The target is a MoaD/ThiS family protein from Nitrospirota, or possibly one domain of it.

Target sequence: MVTVLVLGNTLRDAVGESQIEVDLAAPTTVKKLIEANPDQLGGLLRFIVSREALITVNKKIGTEDSPVKDGDTVKFAHQSRTSYDGTRDIPI

Starting binder sequence: SNSDNEVTITGKELAAYFLNIVYDEFGPEQFDWDGINFSKFNDGIITKEEAVKQAASFLKDVKEEAKKKGLEKKIKKVKKKVKKLLRKILSQ

Modelled complex:
Amino acid sequence: MVTVLVLGNTLRDAVGESQIEVDLAAPTTVKKLIEANPDQLGGLLRFIVSREALITVNKKIGTEDSPVKDGDTVKFAHQSRTSYDGTRDIPI
Amino acid sequence: SNSDNEVTITGKELAAYFLNIVYDEFGPEQFDWDGINFSKFNDGIITKEEAVKQAASFLKDVKEEAKKKGLEKKIKKVKKKVKKLLRKILSQ
């Protein structure tokens, strides 16, 4: 089993849950794990492809290509790519 | 020189350390993780000044989100852990 943890409402809305257990028969990558489980994890794919997710594998920074094996924990947090990163009153 | 101003980790590696600290104290669901701005953490090696600035910004986000949920008391432990991490990083 691989444990997938989805942090925050943006990503949780895409998959419907905050914690997902996935069976894994052989070592894979983060992206292939998602693609092989479209019903449970497919909502994450667009965020991975657009690089809008911070990924960790067993508490270490990862990417869509990071290896994943049985017993691993994978976490996703939203990492927006928008240019707007805060709100200030800016006179024009 | 410029080498004295750099730490040995990337912005995304720092973000992963911060994510782990908050996850250990709050878990996946105690507050809205989307309130933490992970977009400012990039792939490049960061300066010591950037690491301090990112830690301050991260703690501000955590404080604001924890306050919304009445969890301000947990912020003290997160702040302690972030400061410990910074001392380790800045002493390299």

All structures and effects on binding described here are computed by a structure prediction model, and none is measured in the laboratory.

## Step 1: Asp34 and Asn37

Mutating the binder's aspartate 34 to glutamine and asparagine 37 to aspartate gives a design that scores far below the start, with no reliable placement on the target. Asp34, in a loop, originally hydrogen-bonds to the target's Asn9 backbone and to both backbone and side chain of Thr10. A longer, neutral glutamine may fit this site poorly, while Asp37 could repel the target's nearby Asp85.

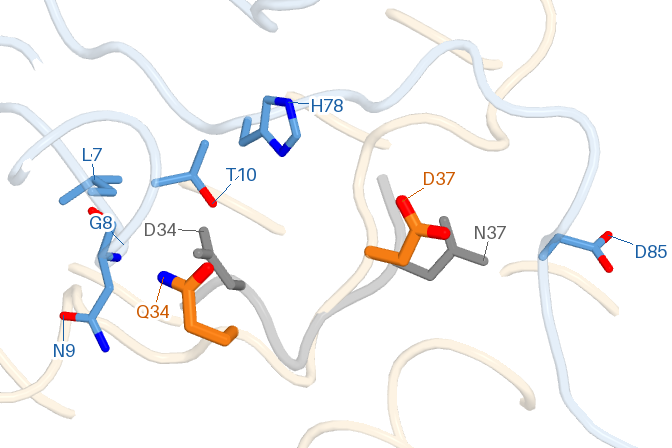
Aspartate 34 to glutamine and asparagine 37 to aspartate, overlaid on the earlier pose near target Asn9, Thr10 and Asp85, with old side chains gray, new ones orange and target residues blue. Dashes in these pictures mark polar contacts in a single prediction; the text counts only contacts that most of the models share.

## Step 2: Lys12 and Ala16

Lysine 12 to arginine with alanine 16 to proline, both in the binder's first helix, is greatly inferior by the score. Arg12 abandons the target's Leu54 and Ile61 for Ser83. Pro16 keeps Ile61 and adds Thr56, but proline lacks a backbone amide hydrogen and may distort the helix.

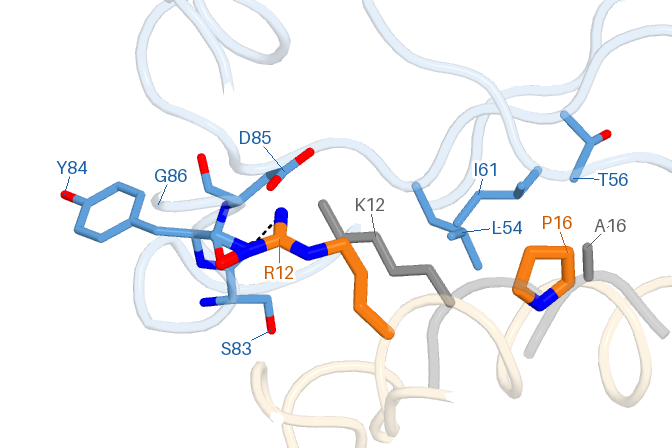
Lysine 12 to arginine and alanine 16 to proline, near target Leu54, Thr56, Ile61 and Ser83.

## Step 3: Lys12 and Asp34

Pairing lysine 12 to arginine with aspartate 34 to threonine also scores far below the working design. Arg12 trades its hydrophobic contacts for a hydrogen bond to the target's Gln79, and Thr34 retains none of the aspartate's hydrogen bonds. Either loss could be responsible.

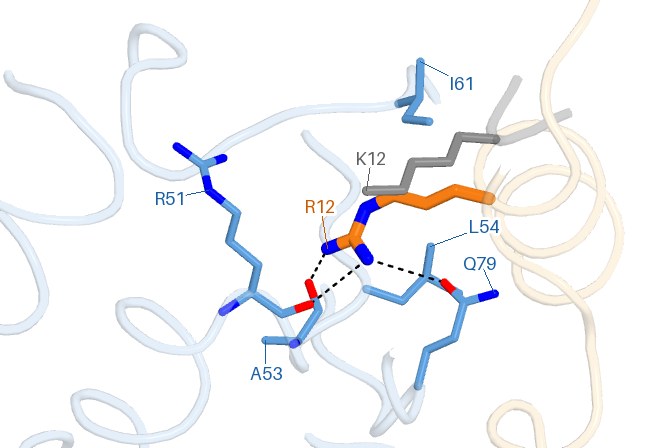
Lysine 12 to arginine, near target Leu54, Ile61 and Gln79.

## Step 4: Ala15 and Glu29

With alanine 15 to methionine and glutamate 29 to aspartate, the score is essentially unchanged, so neither is kept. Like alanine, Met15 only grazes the target's Leu54. Asp29 exchanges a hydrogen bond to the target's Ser18 for a salt bridge with its Arg12, apparently an even trade.

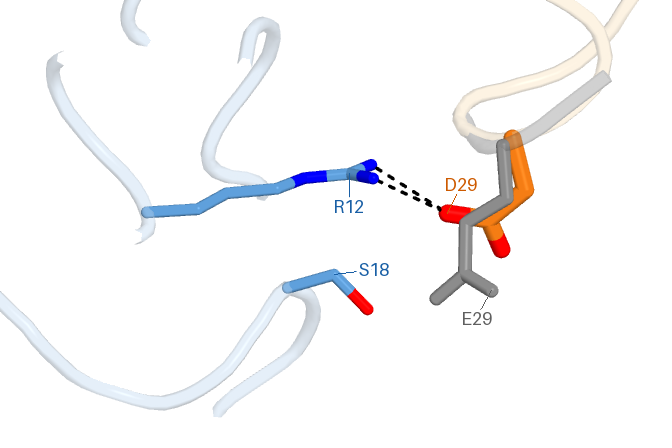
Glutamate 29 to aspartate, near target Arg12 and Ser18.

## Step 5: Lys12 and Asp32

Lysine 12 to isoleucine and aspartate 32 to tyrosine together score far below the working design, and the binder's position becomes uncertain. Branched isoleucine may not reproduce the way lysine lies against the target's Leu54 and Ile61, or tyrosine may be too bulky beside its Gly8 and Asn9.

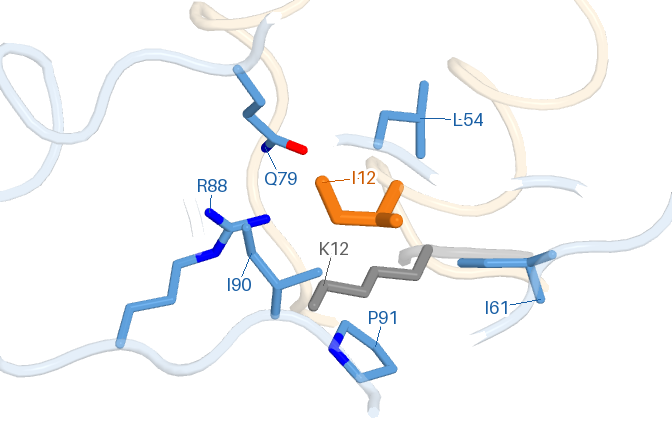
Lysine 12 to isoleucine, near target Leu54 and Ile61.

## Step 6: Ala16 and Asp34

The variant carrying alanine 16 to isoleucine and aspartate 34 to threonine is much inferior by the score and has no dependable docking arrangement. Isoleucine may crowd the target's Ile61. All three replacements of Asp34 accompany large declines, suggesting that its short carboxylate matters, although it never changes alone.

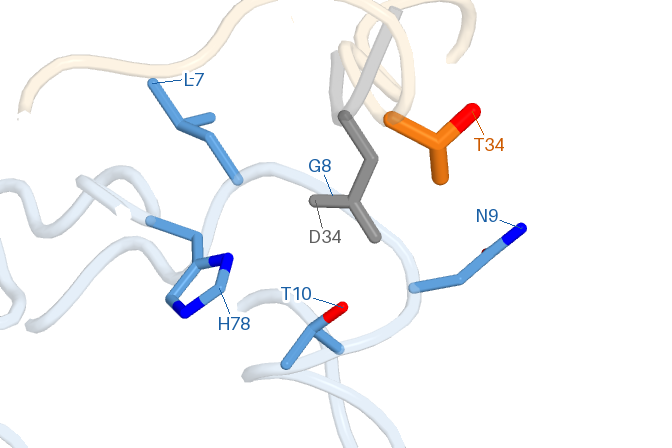
Aspartate 34 to threonine, overlaid on the earlier pose near target Gly8, Asn9 and Thr10.

## Step 7: Lys40 and Lys60

Lysine 40 to isoleucine with lysine 60 to arginine scores above the start, and both enter the working design. Neither position, one in a loop and one in the second helix, touches the target consistently before or after, so the contacts leave the gain unexplained.

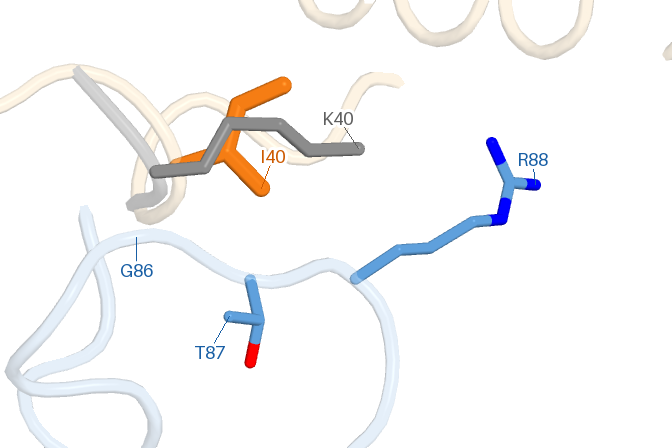
Lysine 40 to isoleucine, near target Gly86, Thr87 and Arg88.

## Step 8: Glu50 and Lys63

Glutamate 50 to glutamine and lysine 63 to glutamate, both in the second helix, make a design superior by the score, and both are carried forward. Where Glu50 had no lasting contact, Gln50 hydrogen-bonds to the target's Arg88 backbone and rests against its Ile90. Position 63 remains off the interface, and the binder's Phe41 loses a backbone hydrogen bond to target Gln79. A neutral amide plausibly suits this partly hydrophobic site, though the two mutations cannot be separated.

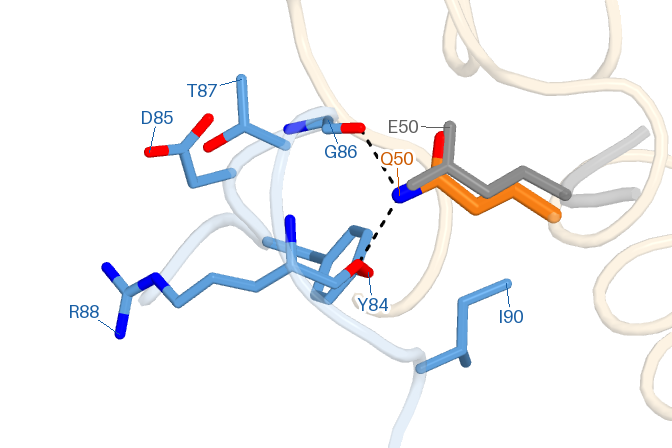
Glutamate 50 to glutamine, near target Arg88 and Ile90.

## Step 9: Ala15 and Glu29

Alanine 15 to arginine combined with glutamate 29 to serine scores far below the new working design. Arg15 gains a hydrogen bond to the target's Gln79, but Ser29 loses the target's Ser18 and merely brushes its Arg12. Since aspartate was tolerated at 29, losing the acid may contribute, as may adding charge beside the target's Leu54.

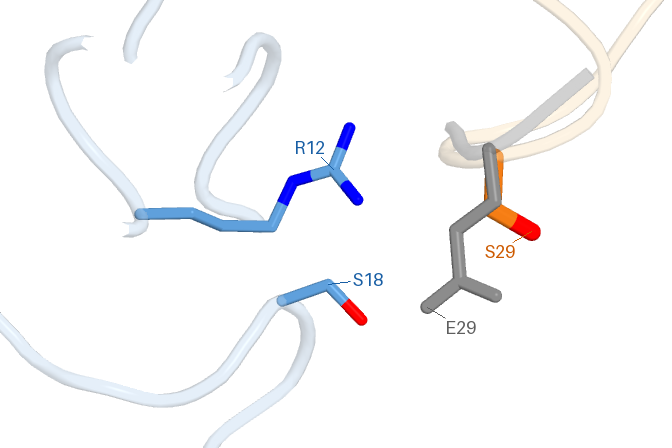
Glutamate 29 to serine, near target Arg12 and Ser18.

## Step 10: Pro28 and Ser39

By the score, proline 28 to isoleucine with serine 39 to glycine is inferior. Ile28 makes only glancing contacts, and Gly39 replaces serine's hydrogen bond to the target's Ser80 backbone with a backbone bond to its Gln79. The binder shifts, and its Glu29 loses target Ser18. Both mutations may loosen the loop.

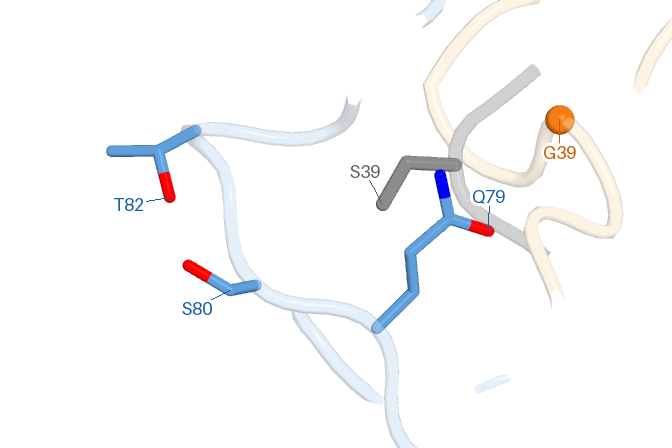
Serine 39 to glycine, near target Gln79 and Ser80.

## Step 11: Asn20 and Tyr23

Changing asparagine 20 to isoleucine and tyrosine 23 to asparagine puts the design far below the working design in score, with no credible complex predicted. Asn20 had hydrogen-bonded to the target's Lys59 backbone, and Tyr23 had covered its Leu5, Leu7 and Lys75. Isoleucine cannot form that bond, and asparagine is probably too small and polar to replace the ring.

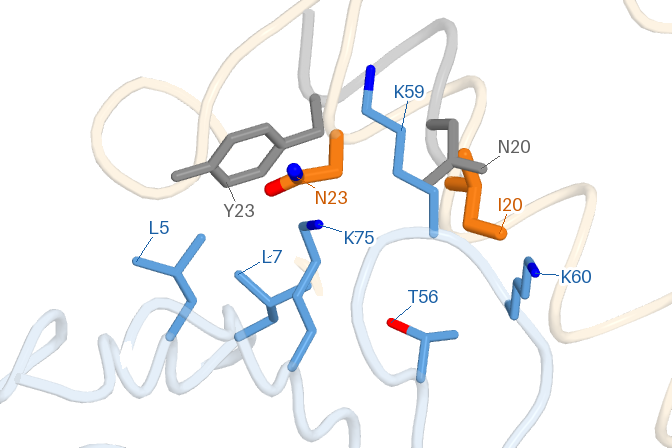
Asparagine 20 to isoleucine and tyrosine 23 to asparagine, near target Leu5, Leu7, Lys59 and Lys75.

## Step 12: Lys12 and Asn20

Lysine 12 to leucine with asparagine 20 to glutamate scores level with the working design and is not adopted. The binder shifts: Leu12 keeps the target's Ile61, while Ala15 and Leu19 take over contact with target Leu54. Glu20 gives up the bond to the target's Lys59 backbone but hydrogen-bonds to its Thr56 and forms a salt bridge with its Lys75. Neither original residue is therefore indispensable.

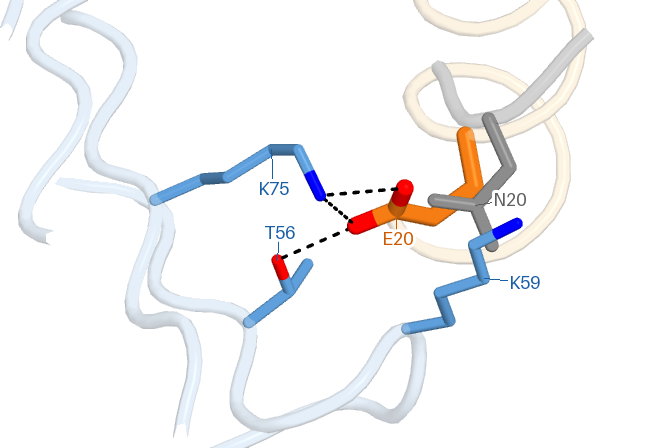
Asparagine 20 to glutamate, near target Thr56, Lys59 and Lys75.

## Step 13: Ala15 and Tyr23

A design with alanine 15 to valine and tyrosine 23 to phenylalanine is far inferior by the score. Phe23 meets the same target residues as tyrosine, and Val15 remains marginal, yet the binder moves and its Lys12 loses target Leu54. The contacts explain little; the missing hydroxyl or valine's low helix propensity could matter.

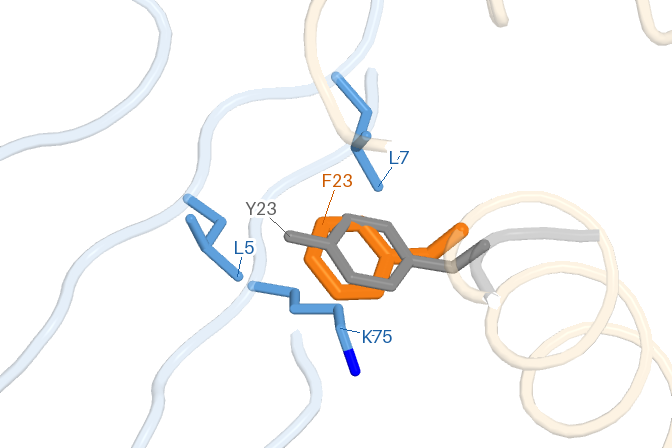
Tyrosine 23 to phenylalanine, near target Leu5, Leu7 and Lys75.

## Step 14: Glu13 and Ala16

Glutamate 13 to aspartate plus alanine 16 to valine scores below the working design. The shorter Asp13 scarcely reaches the target's Ile61. Val16 adds target Thr56 and Lys60, but the binder's Lys12 loses target Leu54. As with proline and isoleucine, position 16 may be better served by a small, helix-favoring residue.

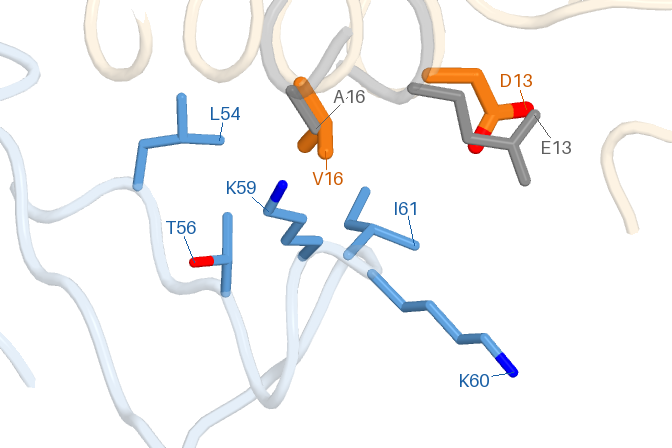
Glutamate 13 to aspartate and alanine 16 to valine, near target Thr56, Lys60 and Ile61.

## Step 15: Phe38 and Gln54

Phenylalanine 38 to tryptophan and glutamine 54 to leucine leave the score about even and are set aside. Trp38 keeps the target's Leu54, Ala77 and Gln79, adding a backbone hydrogen bond to the last. The binder's position 54 meets target Ile90 either way. Both sites seem to tolerate these substitutions without rewarding them.

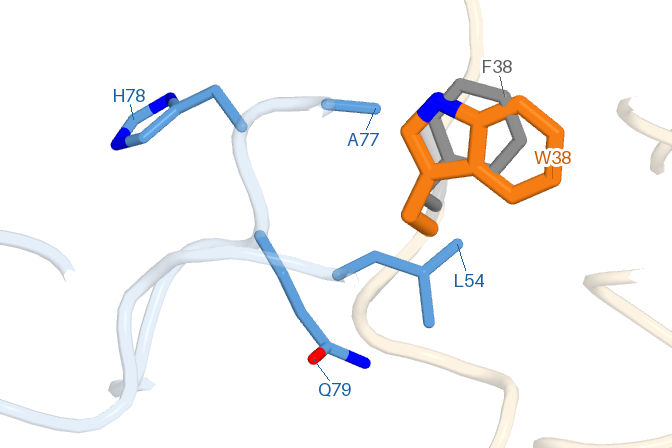
Phenylalanine 38 to tryptophan, near target Leu54, Ala77 and Gln79.

## Step 16: Glu13 and Asp32

The combination of glutamate 13 to alanine and aspartate 32 to asparagine is inferior by the score. Ala13 largely loses the target's Ile61. Asp32, which in the working design hydrogen-bonds to the backbone and side chain of target Asn9, loses both bonds as asparagine. Reach at 13 and charge at 32 may each count.

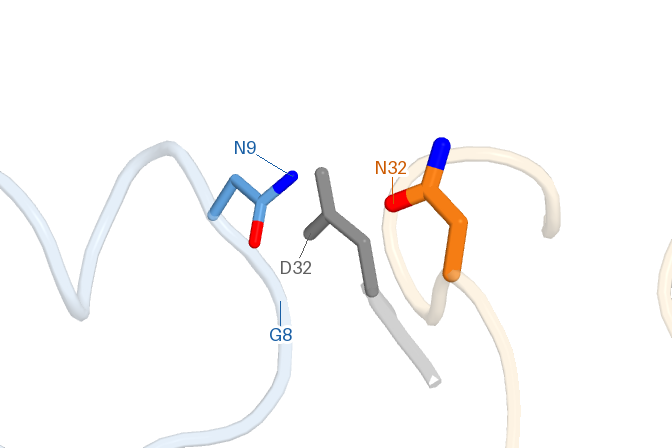
Aspartate 32 to asparagine, near target Gly8 and Asn9.

## Step 17: Asn20 and Tyr23

Asparagine 20 to leucine with tyrosine 23 to asparagine scores far below the working design, and the model cannot place the binder with confidence. As in step 11, the ring over the target's Leu5 and Leu7 disappears along with the polar group facing its Lys59, so their contributions remain entangled.

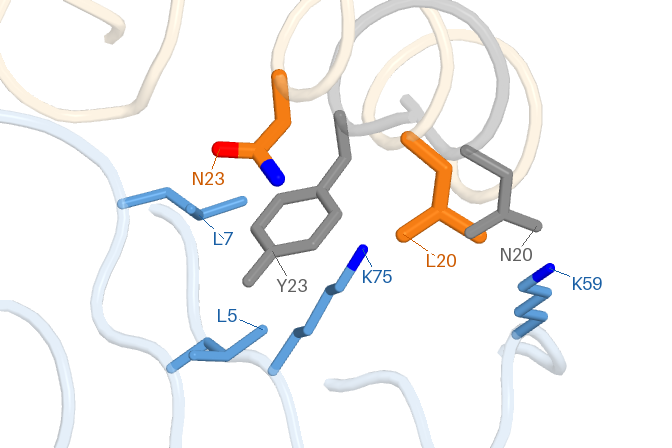
Asparagine 20 to leucine and tyrosine 23 to asparagine, near target Leu5, Leu7, Lys59 and Lys75.

## Step 18: Glu29 and Ile45

Glutamate 29 to aspartate with isoleucine 45 to valine scores on a par with the working design, which stands. Asp29 keeps a hydrogen bond to the target's Ser18 and adds a salt bridge with its Arg12, while position 45 stays off the interface. Either acid appears adequate at 29.

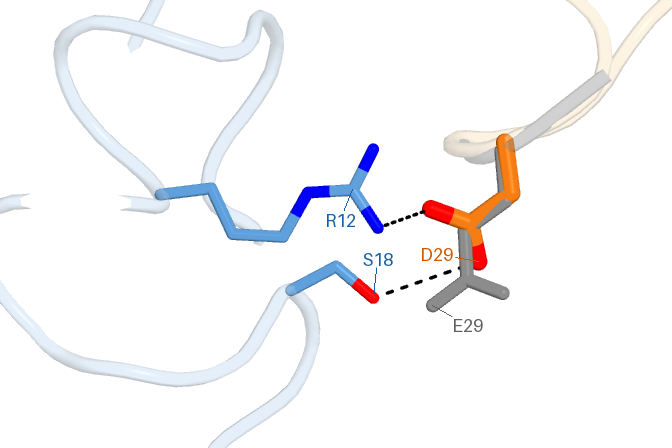
Glutamate 29 to aspartate, near target Arg12 and Ser18.

## The final design and the target's preferences

The best design is that of step 8, which scores above the start and has a confidently predicted interface. It carries lysine 40 to isoleucine, glutamate 50 to glutamine, lysine 60 to arginine and lysine 63 to glutamate.

Final binder sequence: SNSDNEVTITGKELAAYFLNIVYDEFGPEQFDWDGINFSIFNDGIITKEQAVKQAASFLRDVEEEAKKKGLEKKIKKVKKKVKKLLRKILSQ

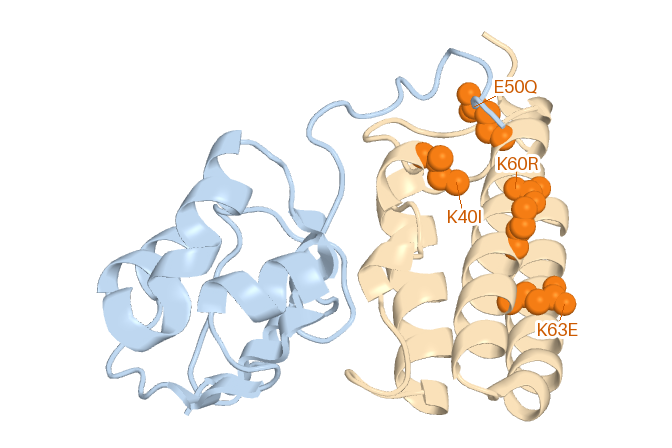
The final complex, with the target pale blue, the binder pale orange and the side chains that differ from the start as orange spheres.

Because every mutation is paired, preferences at single positions remain inferences. The predictions favor a binder that covers the target's Leu5 and Leu7 with Leu19, Tyr23 and Trp33, and sets a large aromatic residue at 38 against target Leu54 and Ala77. Around the target's Ile61, they favor lysine or possibly leucine at 12, glutamate at 13 and alanine at 16.

The favored polar contacts come from aspartates at 32 and 34 for the target's Asn9 and Thr10, an acid at 29 for its Ser18 or Arg12, and a polar residue at 20 with Asp24 for its Lys59. Ser39 and Gln50 extend the interface to the target's Ser80, Arg88 and Ile90.

The predictions argue against replacing Asp34 or Tyr23, removing the acids at 29 and 32, shortening Glu13, or placing arginine or beta-branched residues at 12 and 15, or proline or beta-branched residues at 16.